Reading a Minibinder Interface on a CopG Family Transcriptional Regulator

The target is a CopG family transcriptional regulator, a member of a well-known family of small DNA-binding proteins. The surface covered here is built mostly from helices, with a few loop residues at its edges. Its middle is greasy, lined with phenylalanine, leucine, isoleucine and alanine. Around that middle sit charged side chains, both lysines and arginines and aspartates and glutamates. A binder therefore has to be oily in the centre and well matched in charge at the rim.

The binder is an 85-residue minibinder of three helices. Helices 2 and 3 do most of the touching. Every structure and every outcome below comes from computation, and nothing here has been measured in a laboratory.

Target sequence: MTTQKYDNSRSFKLSNQNIANIVEIQNKKGFKSDSEVIRFCLDFVKALIDKDLETQTIAKILEDVNSGSKR
Starting binder sequence: SDAEEAALAAELAGKTKQEIKDVLLDLDQEHDDVIAEYNRKIDDAERNGASGAEVQRLEDEADDKLRRLVRAMVVTIAAIHKKMQ

Modelled complex:
């Protein structure tokens, strides 16, 4: 018997672009499922909100990071 | 945990902005590496007939590591922001 952490199921309607974004993230990060992509995105955005990082601030930080290097 | 995040923030406060950017890129690479490592471990386990319980254990272990890395990346992003102010 396992302890199941993912005990909730919900349905959402997504745009074609939302689906394309999920597929791209899945492929680039190597996630095996769209659920993993969704959890990653939610955890990331929630963590940013917890630090009171506004969208414009995040964009400036990421632009600064990317100007110095590339992955 | 909150304690781990506070310790990381304190460590980063003593670094230059460039050093913190390097930490962020290293964390992002580690995140990719954990995904690849656990994909391989789970594939190997399934090929060797592992139980559903053992596969679930590996998935849970991966999720815990990945969540910790996400929290660390965000702490690091916040530290970069402090250096820009």

In the starting model, the binder's Val70, Val74 and Ile77 on helix 3 cover the target's Phe44 and its neighbours. On helix 2, binder Ile35 lies over the target's Lys29, Gly30 and Phe31, while Lys17 and Lys21 pair with the target's Asp64. Each trial changes the template, meaning the best design so far.

Trial 1: What happens when helix 2 takes L25W and helix 3 takes D63E, as L25W + D63E?
Prediction: The pair is favored by the calculation and becomes the template. Leu25 only grazed the target's Val65, Ser69 and Arg71, and Trp25 has no lasting contact. Glu63 now rests on the target's Tyr6 and forms a salt bridge with its Arg39, though it also sits near the like-charged Glu36. The longer acidic side chain may reach Arg39 more easily, but the two mutations are not separated.

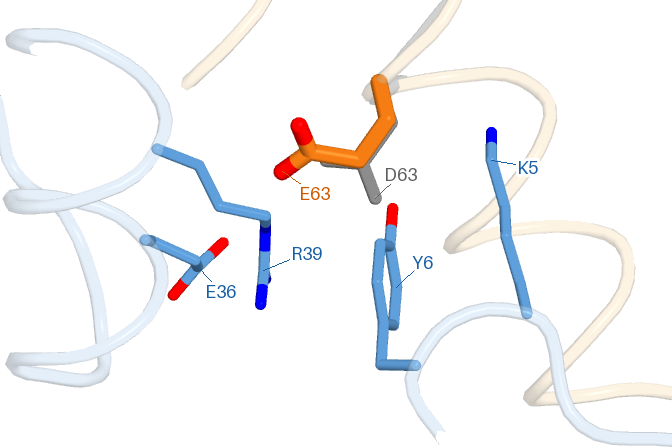
D63E on the binder, old side chain gray and new one orange, with the target's Lys5, Tyr6, Glu36 and Arg39 in blue. These views use one predicted model apiece and draw its polar contacts as dashes; the discussion ignores those that don't recur across predictions.

Trial 2: Can the template take L24E + I35M on helix 2 together with V70S on helix 3?
Prediction: This triple ranks far lower, and the template stands. Leu24 had rested on the target's Val65, Ile35 on Lys29, Gly30 and Phe31, and Val70 on Phe40, Asp43 and Phe44. The model no longer places the binder with confidence, so the new contacts cannot be read. Putting a charge and a small polar group where oily side chains sat is a likely cause, though the three changes are not separated.

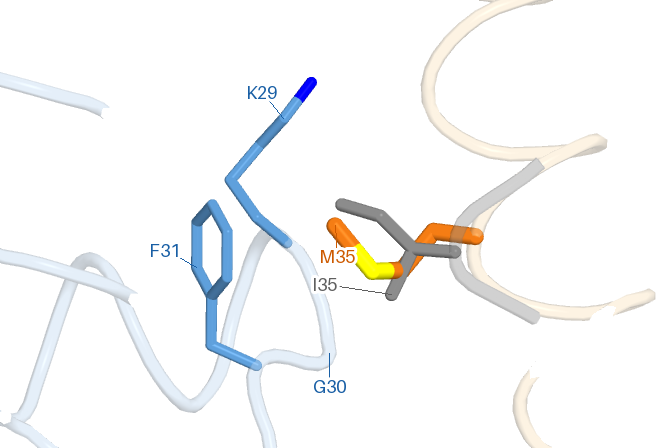
I35M on the binder, with the target's Lys29, Gly30 and Phe31.

Trial 3: What if helix 2 returns to leucine at 25 and swaps a histidine for methionine, as W25L + H31M?
Prediction: The double mutant is predicted to bind worse, so the template is kept. Leu25 gains contact with the target's Ser69. Met31 keeps touching the target's Phe40 and Lys29 but loses the hydrogen bond His31 made to Lys29. Elsewhere, binder Arg67 gains a salt bridge with the target's Asp43. Methionine's nonpolar side chain is a poor stand-in for that hydrogen bond, which may explain part of the drop.

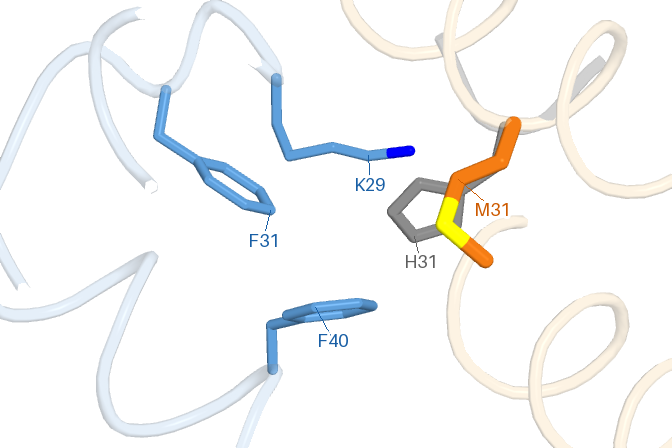
H31M on the binder, with the target's Lys29, Phe31 and Phe40.

Trial 4: How does H81T, a single mutation near the end of helix 3, fare?
Prediction: Predicted affinity falls, and the template is unchanged. Both His81 and Thr81 rest on the target's Thr57 and Ile61, and binder Arg67 even gains a salt bridge with the target's Asp43. The contacts do not explain this result.

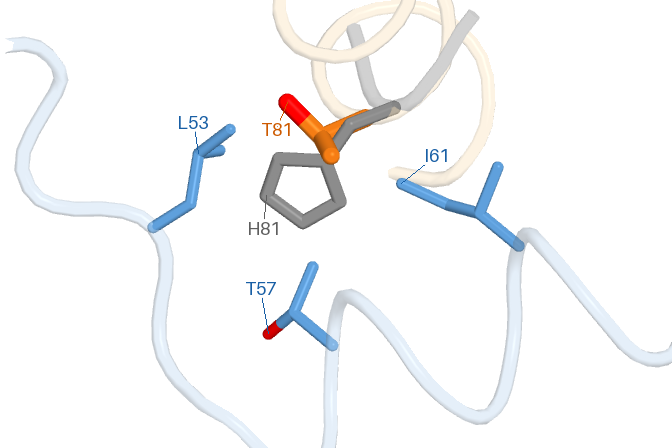
H81T on the binder, with the target's Leu53, Thr57 and Ile61.

Trial 5: What do E5R on helix 1 and K17Q on helix 2 do together, as E5R + K17Q?
Prediction: The combination is disfavored by the calculation and is not carried forward. Glu5 had a salt bridge with the target's Lys51, and Arg5 has no lasting contact. Lys17 had a salt bridge with the target's Asp64, which Gln17 only grazes. Both mutations remove an attraction between opposite charges, a plausible reason for the loss.

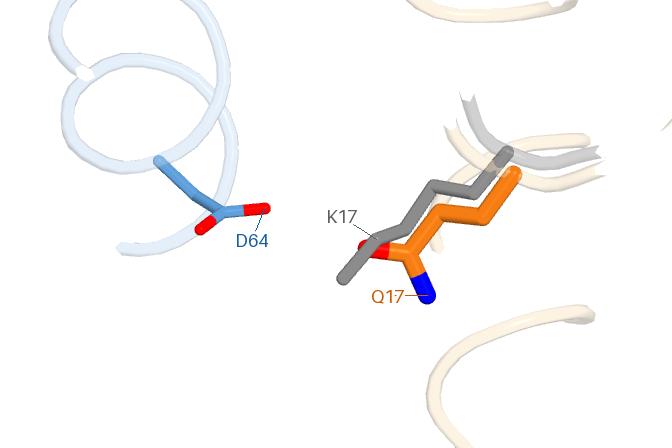
K17Q on the binder, with the target's Asp64.

Trial 6: Does H31M on helix 2 work alongside H81E on helix 3, as H31M + H81E?
Prediction: It ranks lower than the template, which stays. Met31 again touches the target's Lys29 and Phe40 without the hydrogen bond to Lys29. Glu81 keeps Thr57 and Ile61 and adds Leu53, while binder Arg71 loses its salt bridge with the target's Asp50. The missing polar contacts may outweigh the extra touch, but neither mutation can be blamed alone.

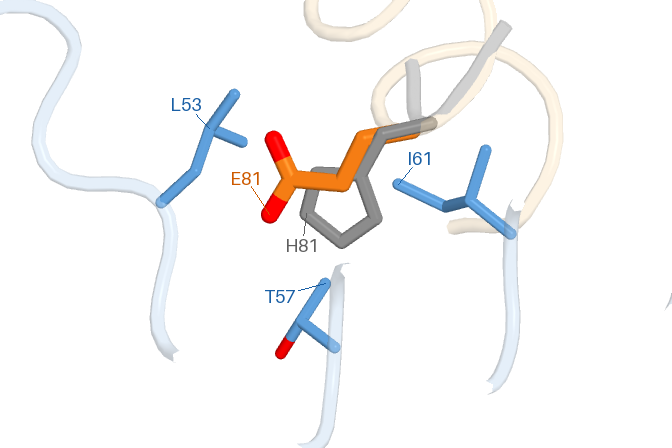
H81E on the binder, with the target's Leu53, Thr57 and Ile61.

Trial 7: What if helix 3 takes three lysines, as D60K + R71K + H81K?
Prediction: The triple ranks level with the template, which is retained. Asp60 had touched the target's Lys5, and Lys60 does not. Lys71 gives up Arg71's contact with Ala47 and its salt bridge with Asp50. Lys81 rests on Thr57 and Ile61 just as His81 did. Binder Glu63 gains a salt bridge with the target's Lys5, which may offset the losses.

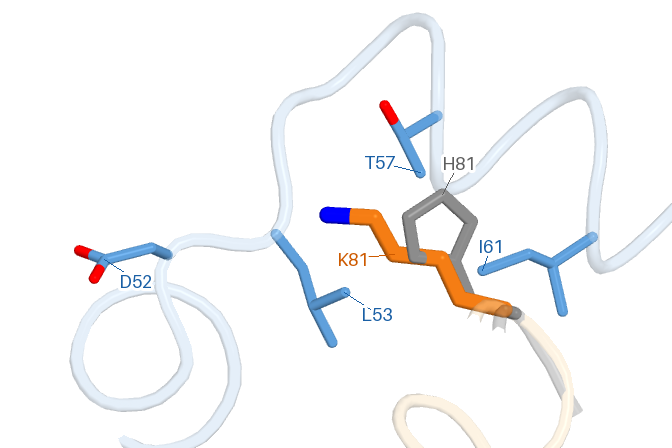
H81K on the binder, with the target's Asp52, Leu53, Thr57 and Ile61.

Trial 8: How do W25K on helix 2 and H81D on helix 3 behave together, as W25K + H81D?
Prediction: The pair is predicted to bind worse, and the template holds. Lys25 touches the target's Val65 and Ser69 and hydrogen-bonds to the backbone of Val65, where Trp25 had no lasting contact. Asp81 keeps Thr57 and Ile61 and adds Leu53. Against that, binder Lys21 loses its hydrogen bond to the backbone of the target's Asp64. With more gained than lost, the contacts do not account for the drop.

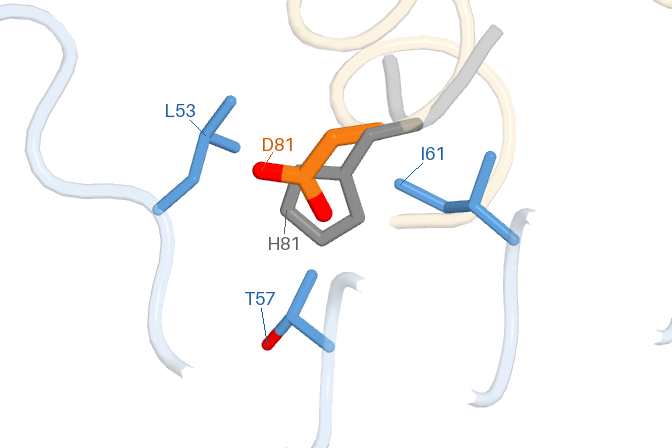
H81D on the binder, with the target's Leu53, Thr57 and Ile61.

Trial 9: What does the one-carbon extension D60E on helix 3 change?
Prediction: Predicted affinity is essentially unchanged, so the template remains. Asp60 rests on the target's Lys5, and Glu60 only grazes it. This edge contact seems to carry little weight.

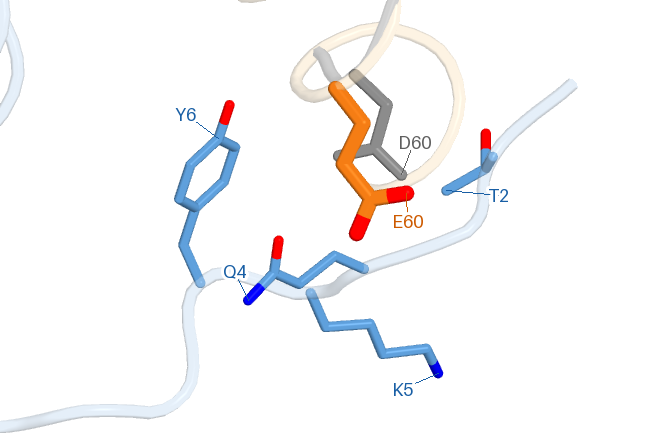
D60E on the binder, with the target's Thr2, Gln4, Lys5 and Tyr6.

Trial 10: What if the charge at position 63 of helix 3 is removed by E63Q?
Prediction: The calculation sees no real difference, and the template keeps Glu63. Gln63 still rests on the target's Tyr6 but loses the salt bridge with Arg39. It also sheds the like charge near Glu36, and these two effects may roughly cancel.

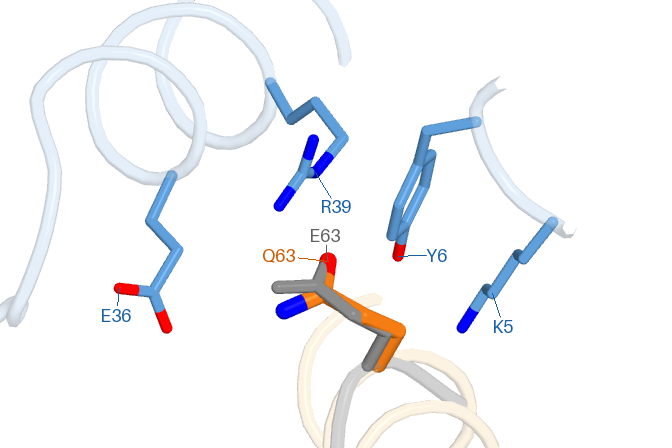
E63Q on the binder, with the target's Lys5, Tyr6, Glu36 and Arg39.

Trial 11: Can the template absorb I35G + D43K on helix 2 with H81R on helix 3?
Prediction: This set is strongly disfavored by the calculation, and the template stays. Ile35 had covered the target's Lys29, Gly30 and Phe31, Asp43 had a salt bridge with Lys32, and His81 rested on Thr57 and Ile61. The model finds no trustworthy placement for the new complex. Losing an oily side chain and setting lysine against lysine could both contribute, but the trial cannot divide the blame.

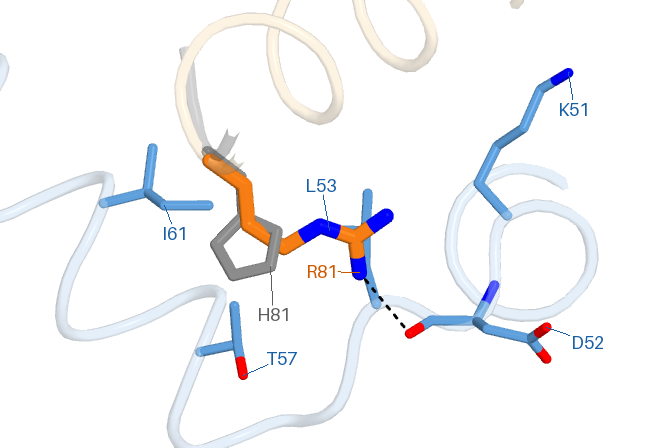
H81R on the binder, with the target's Lys51, Asp52, Leu53, Thr57 and Ile61.

Trial 12: What does K17V, alone on helix 2, do?
Prediction: The mutant ranks lower, and Lys17 stays in the template. Lys17's salt bridge with the target's Asp64 disappears, and Val17 has no lasting contact. Binder Lys21 also loses its hydrogen bond to the backbone of Asp64. An uncharged side chain cannot pair with the aspartate, which probably hurts.

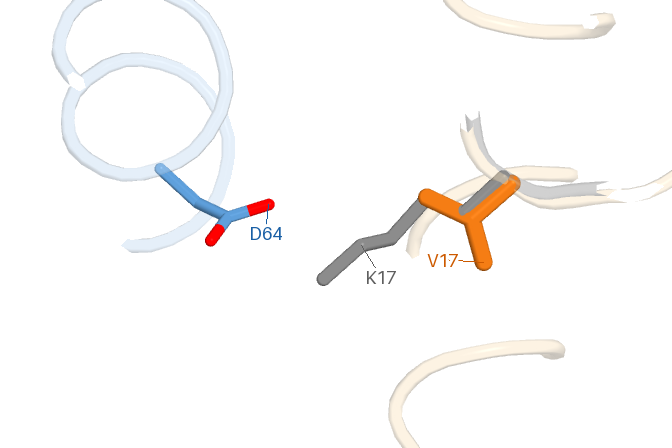
K17V on the binder, with the target's Asp64.

Trial 13: How does D32R on helix 2 combine with R67L + A78T on helix 3?
Prediction: The triple comes out about even, so the template is not replaced. Asp32's salt bridge with the target's Lys29 gives way to Arg32, which lies against that lysine despite the like charge. Leu67 now touches Asp43 instead of sitting near Lys5, and Thr78 grazes Lys51 and Leu53. Binder Arg71 loses its salt bridge with Asp50. Gains and losses may balance, but the contacts do not settle it.

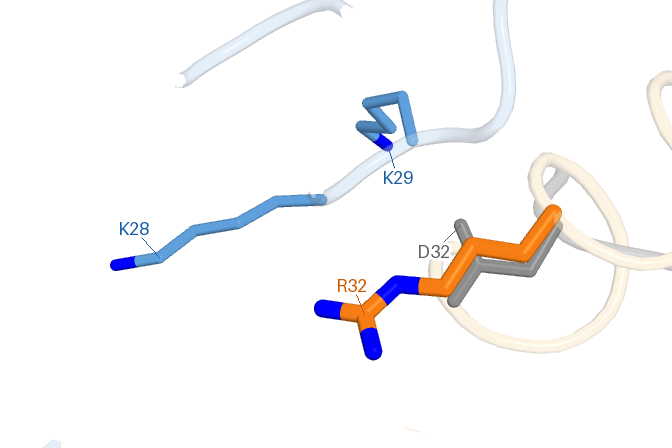
D32R on the binder, with the target's Lys28 and Lys29.

Trial 14: Is there room for a large aromatic ring at position 39 of helix 2, through N39W?
Prediction: N39W is predicted to bind worse, and the template keeps Asn39. The asparagine side chain hydrogen-bonds to the backbone of the target's Gly30, and the binder's own backbone here hydrogen-bonds to Lys32. Trp39 still rests on Lys32, but both hydrogen bonds are gone. The bulky ring probably does not make up for them.

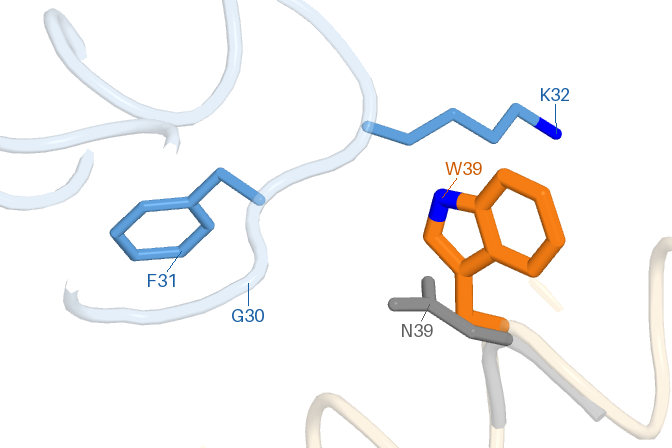
N39W on the binder, with the target's Gly30, Phe31 and Lys32.

Trial 15: What follows from D28Q, which replaces an acid on helix 2 with a neutral amide?
Prediction: Predicted affinity rises, and D28Q joins the template. Asp28's salt bridge with the target's Lys29 is exchanged for a hydrogen bond from Gln28 to Asn66. Binder Ile77 gains contact with Leu53, while Lys17 loses its salt bridge with Asp64. An uncharged polar side chain suits a neutral asparagine, which may help.

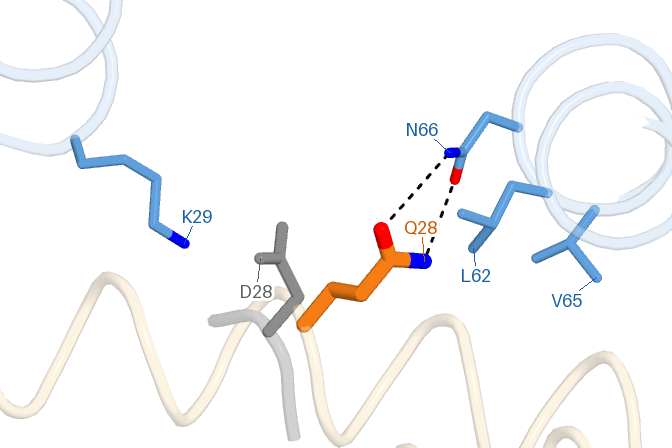
D28Q on the binder, with the target's Lys29, Leu62, Val65 and Asn66.

Trial 16: What does I35M, now alone on helix 2, do to the updated template?
Prediction: The mutation ranks lower and is left out. Met35 still covers the target's Gly30 and Phe31 but loses Lys29. Binder Glu63 trades its salt bridge with Arg39 for a hydrogen bond to Tyr6, and binder Trp25 gains Val65. Methionine is more flexible than isoleucine and may hold this spot less firmly.

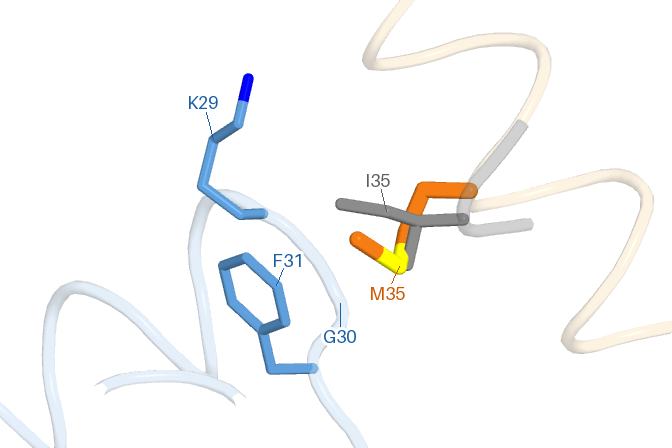
I35M on the binder, with the target's Lys29, Gly30 and Phe31.

Trial 17: What do three changes along helix 3 do together, as A62K + R71V + V74A?
Prediction: The triple is favored by the calculation and becomes the template. Lys62 forms a salt bridge with the target's Glu36, where Ala62 had no contact. Val71 grazes Ala47, where Arg71 had no lasting contact. Ala74 keeps Ala47 and Leu48 but gives up Phe44 and Lys51. The new pairing of opposite charges is a plausible help, though no variant isolates it.

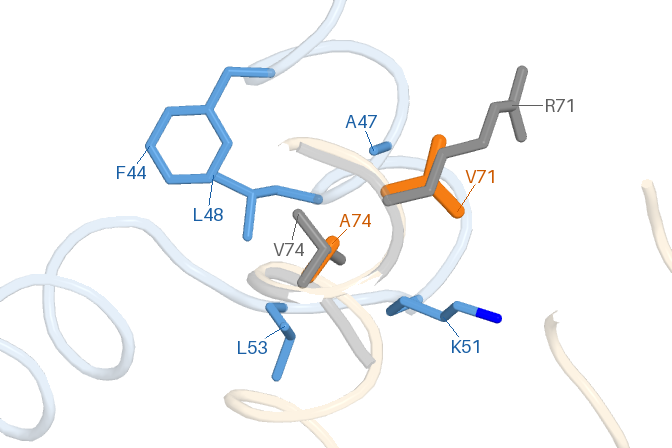
V74A and R71V on the binder, with the target's Phe44, Ala47, Leu48, Lys51 and Leu53.

That last template is the best design overall. It carries L25W, D28Q, A62K, D63E, R71V and V74A, and it is predicted to bind far better than the starting design.

Final binder sequence: SDAEEAALAAELAGKTKQEIKDVLWDLQQEHDDVIAEYNRKIDDAERNGASGAEVQRLEDEKEDKLRRLVVAMAVTIAAIHKKMQ

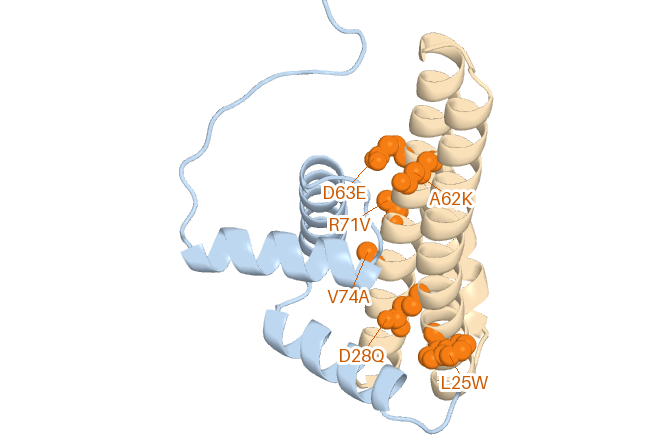
The whole final complex, target pale blue and binder pale orange, with the side chains that differ from the start shown as orange spheres.

What does this target want from a binder? The predictions favor an oily core. Binder Ile35, Val70, Ile77 and Ile80 cover the target's Phe31, Phe40, Phe44 and Ile61. Isoleucine at 35 has the clearest support, since methionine alone ranks lower there. Polar or charged replacements at 24 and 70 are best avoided, although they were tried only together. Position 74 accepts alanine in good company.

Around the core, side chains should answer their neighbours. Asn39 is worth keeping for its hydrogen bond to Gly30, and His31 probably for its bond to Lys29. Lysine at 17 is favored over valine, even though its salt bridge with Asp64 is absent from the final model, where Lys21 holds that aspartate. Glutamine at 28 is favored over aspartate. Tryptophan at 25 and lysine at 62 look promising but were never tested alone.

Some positions are more forgiving. Asp60 and Glu63 each take a close relative with little predicted change. Histidine at 81 beats threonine, for reasons the contacts do not show. Above all, the predictions warn against changing several core positions at once.